Q: The target is arsenate reductase (thioredoxin) from Epsilonproteobacteria.

Target sequence: MKRVLILCTGNSCRSIIAEGLVNKYLKPQGIEALSAGSNPSGRINPNAKKVLQEEEAWDERYHSKSIEEVMEQGPYELVVTVCDNAKESCPVFPGETKTIHEGFEDPDGKPYEAFVTTKEEIKRRLLPRIEKELQGA

Starting minibinder: QEEEEYEDEEDELERFIRRLMRNMADDFRKIFRFNPGASPEVIRRQMRFIIRYYFRQFRRFMRRRRQ

A: All structures and binding effects here are computed rather than measured, so they may be mistaken.

Q: What do the binder mutations Y53L and R56K do?

A: In helix 2, Y53 rests on target M71 and P94, while R56 grazes M71. Predicted binding is weaker than for the starting design, our baseline. No reliable pose emerges; perhaps leucine cannot cover the surface the ring spans.

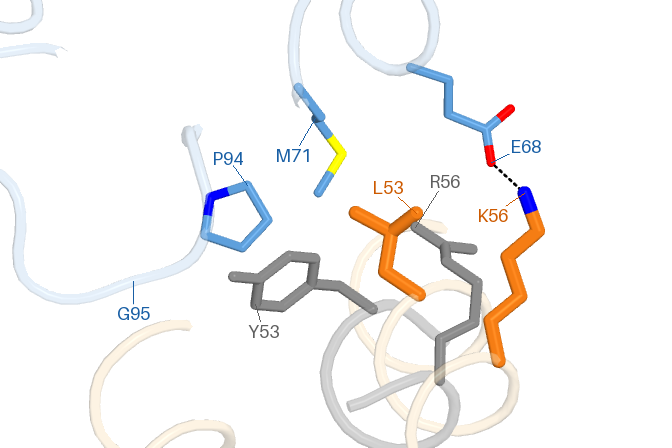
Y53L and R56K near target M71 and P94, with old side chains gray, new ones orange and target residues blue. These views use one predicted model apiece and draw its polar contacts as dashes; some don't hold up in repeat predictions, and the text doesn't count them.

Q: What about N23L with Y54F?

A: N23 hydrogen-bonds to target E96; Y54 touches target P94 and bonds to the G95 backbone. Predicted affinity hardly moves, so the baseline stays. L23 still meets E96 and F54 only brushes P94 and G95, suggesting that neither hydrogen bond is essential.

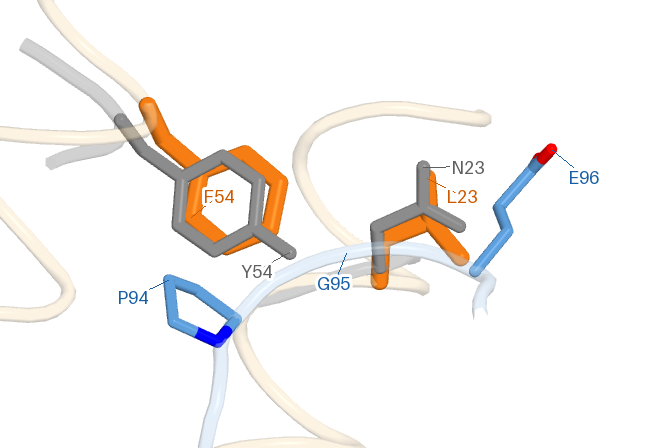
N23L and Y54F near target P94, G95 and E96.

Q: And I50S?

A: I50 sits against target V92. The mutation is expected to hurt, and the binder's placement becomes uncertain. Small, polar serine probably leaves a hydrophobic gap.

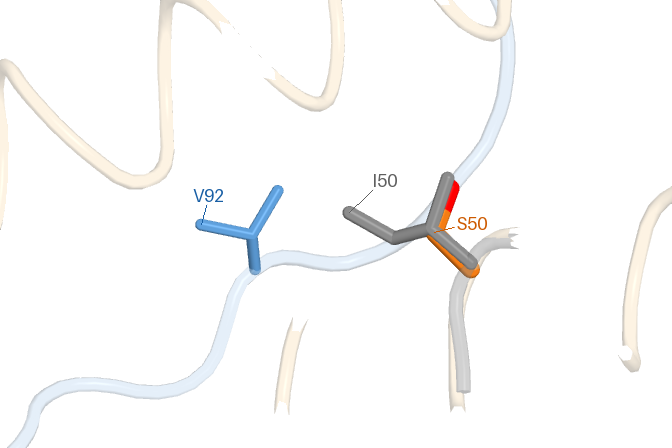
I50S beside target V92.

Q: How does F49I fare?

A: F49 covers target I67, E68, M71 and P94. Predicted binding is about the same, and the mutation is not kept. I49 retains only I67, but new contacts may compensate: binder R45, Q46 and R52 reach target N39, the V92 backbone and E68, respectively.

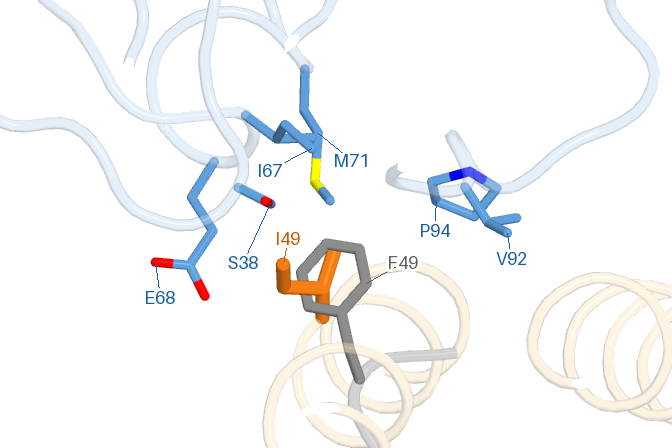
F49I among target I67, E68, M71 and P94.

Q: What happens with I31M and Y53A?

A: I31, in helix 1, touches target V92, and Y53 spans target M71 and P94. The calculation disfavors the pair and finds no dependable pose. Losing the ring is again a plausible cause, though methionine may contribute.

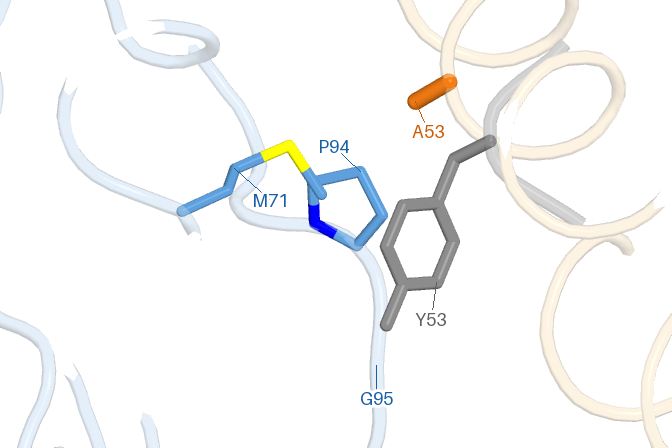
Y53A near target M71, P94 and G95.

Q: And D27M with Y54V?

A: Both original residues lie against target P94 and hydrogen-bond to the G95 backbone. Predicted affinity falls. The pose is unresolved, but disturbing two holds on one loop may be too much.

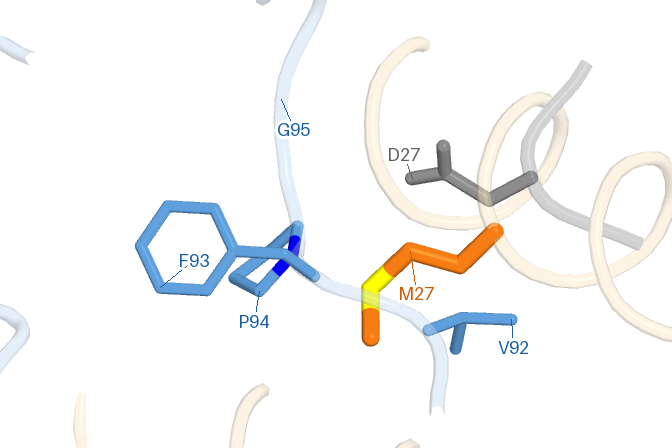
D27M beside target P94 and G95.

Q: What comes of V42Y with F49N?

A: V42 skims target S89, while F49 covers the patch around target I67 and M71. This step is expected to hurt, and yields no trustworthy pose. Since isoleucine is tolerated at 49, asparagine may be too polar, although tyrosine's bulk could also matter.

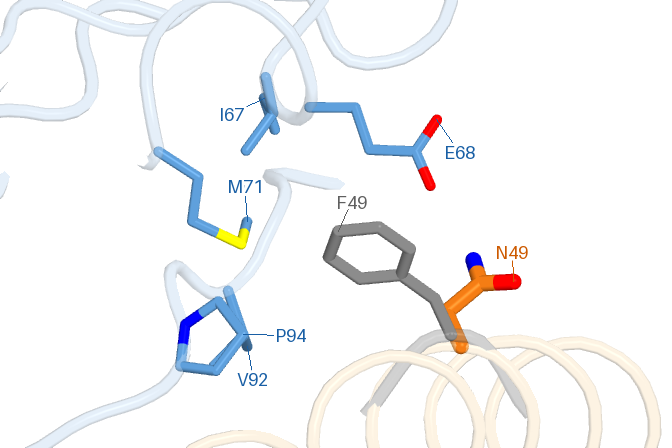
F49N among target I67, M71 and P94.

Q: What does N35H do?

A: N35, in the binder's loop, nestles against target S89 and C90 and bonds to the C90 backbone. Predicted binding weakens, with no clear placement. Histidine may not reproduce that bond's geometry.

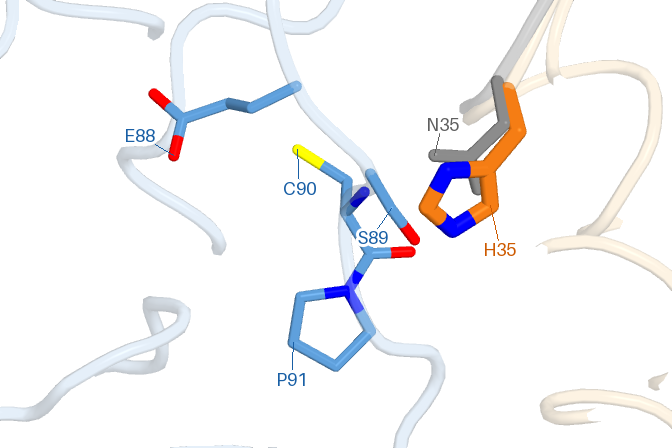
N35H, overlaid on the earlier design's pose, near target S89 and C90.

Q: How about D27F with Y54M?

A: D27 and Y54 both hold target P94 and G95. The calculation disfavors this step, leaving the pose uncertain. Neither new side chain is a good hydrogen-bonding partner, so this loop may need at least one polar neighbor.

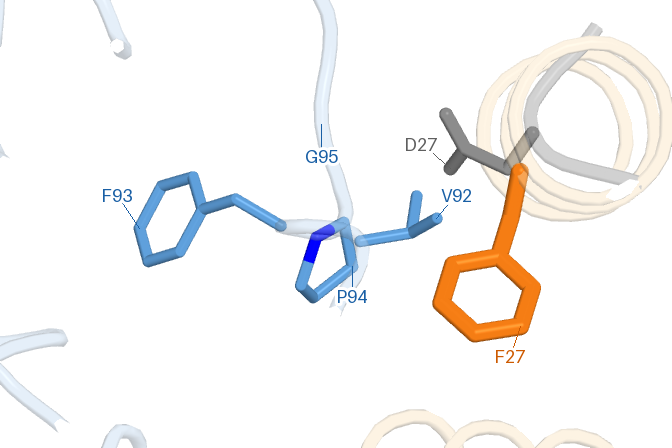
D27F beside target P94 and G95.

Q: And Q46W?

A: Q46 hydrogen-bonds to target S89 and the C90 backbone. Predicted affinity is roughly level, so the starting design remains the baseline. W46 keeps the S89 bond and leans on target S38, P91 and V92. Binder R19 loses its salt bridge to target E96, possibly offsetting the gains.

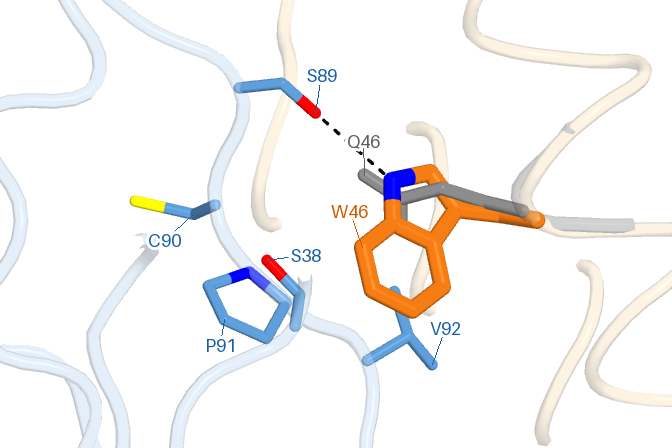
Q46W among target S38, S89, P91 and V92.

Q: What about F49I with R56M?

A: F49 covers the patch around target M71, which R56 scarcely reaches. Predicted binding is stronger, and this becomes the baseline. I49 contacts target I67, M71 and P94, and M56 lies along M71 and E72, though helix 1 loses some contacts. Because F49I alone is neutral, methionine probably supplies the gain, at least alongside I49, by extending the nonpolar surface.

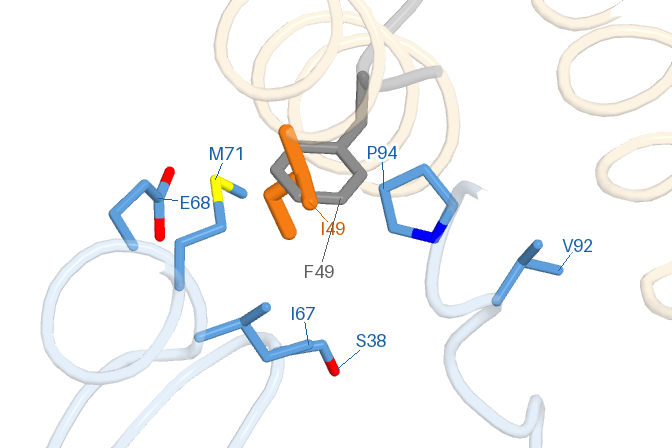
F49I amid target I67, M71 and P94.

Q: What do F34I and V42E do?

A: In this baseline, neither position contacts the target steadily. The pair is expected to help, and both mutations are carried forward. E42 hydrogen-bonds to target S89, while I34 just brushes target C90 and V92. A carboxylate suits serine's hydroxyl, but binder N35 loses its own S89 bond, and neither mutation can be credited alone.

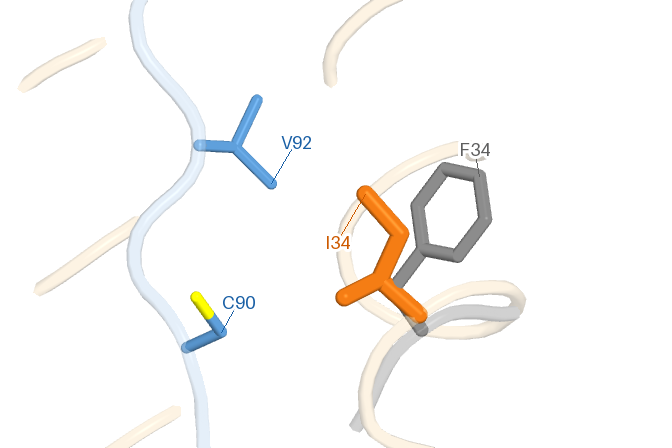
F34I near target C90 and V92.

Q: And I31Y?

A: I31 now only grazes target V92. Predicted affinity rises sharply, and Y31 joins the baseline. Its ring settles on V92, while binder N35 bonds to target N85, and binder Q46 and R52 press against target V92 and M71, respectively. The larger side chain likely fills a gap and seats the interface more snugly.

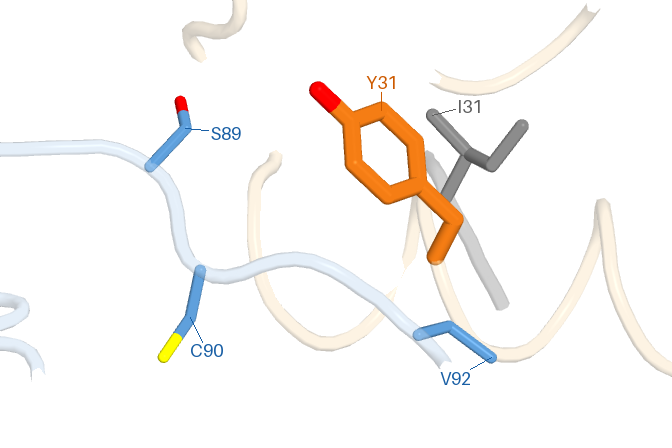
I31Y near target S89, C90 and V92.

Q: How do R45V and Q46F fare?

A: R45 touches target N39; Q46 rests on target V92 and bonds to its backbone. Predicted binding is weaker. V45 meets target S38 instead, and F46 stays on V92 without the hydrogen bond. That loss, along with binder N35's bond to target N85, may explain the decline.

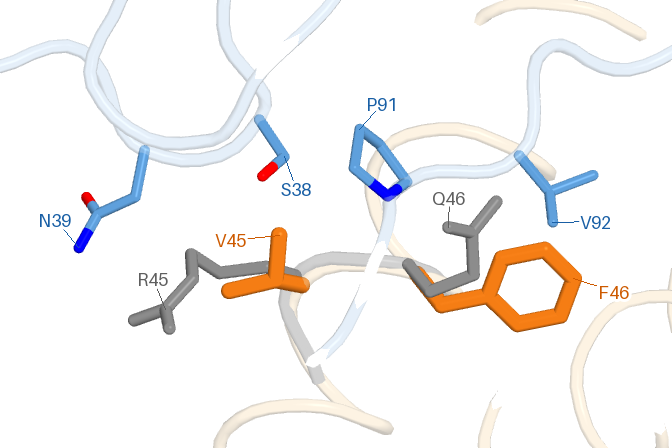
R45V and Q46F near target S38, N39 and V92.

Q: What about R19Y with Q46M?

A: R19 now has no stable target partner, and Q46 holds the target's V92 backbone. The calculation disfavors the pair. Y19 bonds to target E96 and M46 touches target P91 and V92, but these apparently cannot replace glutamine's backbone bond.

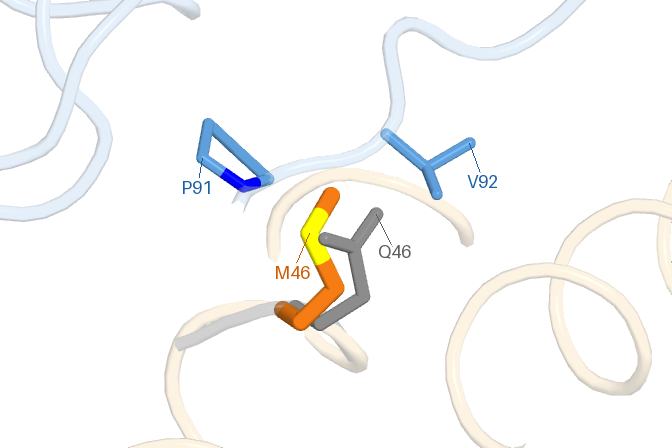
Q46M beside target P91 and V92.

Q: And Y31L with Y53F?

A: Y31 lies on target V92, and Y53 on target M71, P94 and G95. Predicted affinity falls steeply. Both replacements keep those partners, so their own contacts don't explain the drop. Binder N35 loses its hold on target N85 and some contact with C90, hinting that one or both tyrosines help position the binder.

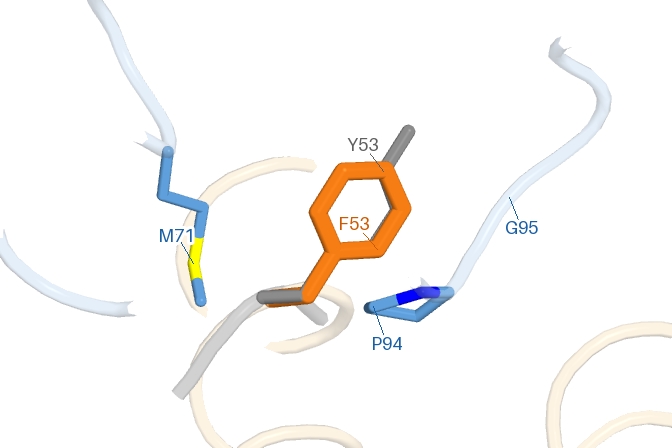
Y53F near target M71, P94 and G95.

Q: What does N35Y do?

A: N35 touches target S89 and C90 and bonds to N85 and the C90 backbone. The mutation is expected to hurt. Y35 keeps these contacts, leaving the cause unclear. Its bulk may shift the binder, since binder E42 and Y54 lose their close fit against target S89 and P94.

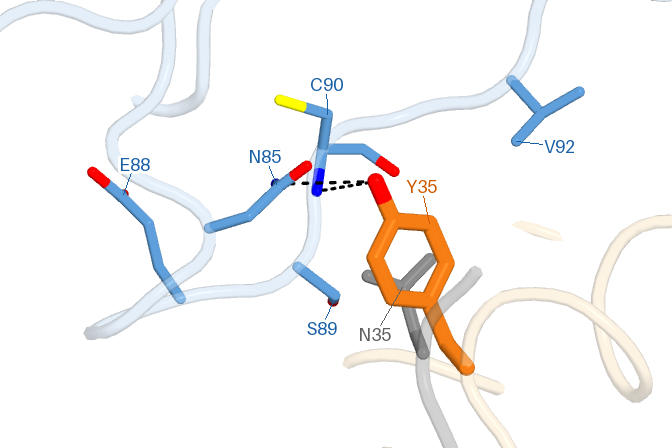
N35Y among target N85, S89 and C90.

Q: Which design comes out best overall?

A: The one carrying I31Y, F34I, V42E, F49I and R56M, with a confidently modelled interface and far stronger predicted binding than the start.

Final sequence: QEEEEYEDEEDELERFIRRLMRNMADDFRKYFRINPGASPEEIRRQMRIIIRYYFMQFRRFMRRRRQ

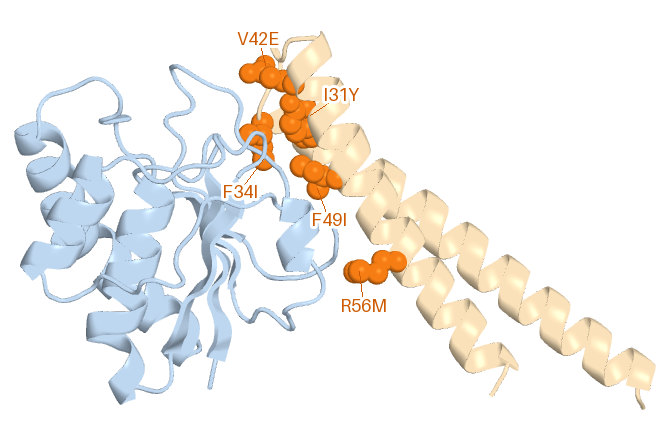
The final complex, with the target pale blue, the binder pale orange and changed side chains as orange spheres.

Q: What does this target want from a binder?

A: The predictions favor hydrophobic cover over target V92, P94 and the helix bearing I67 and M71. On the binder, that means tyrosines at 31 and 53, isoleucine at 50, and a nonpolar residue at 49 paired with methionine at 56.

They also favor polar partners for the target's loop: binder N35 for target N85 and C90, E42 (introduced with I34) for S89, Q46 for the V92 backbone, and D27 for the G95 backbone.

They argue against serine at 50 and rings at 35. With less certainty, because the mutations come in pairs, they also disfavor shrinking 31 or 53, making 49 polar, removing the hydrogen bond at 46, or making 27 and 54 nonpolar together.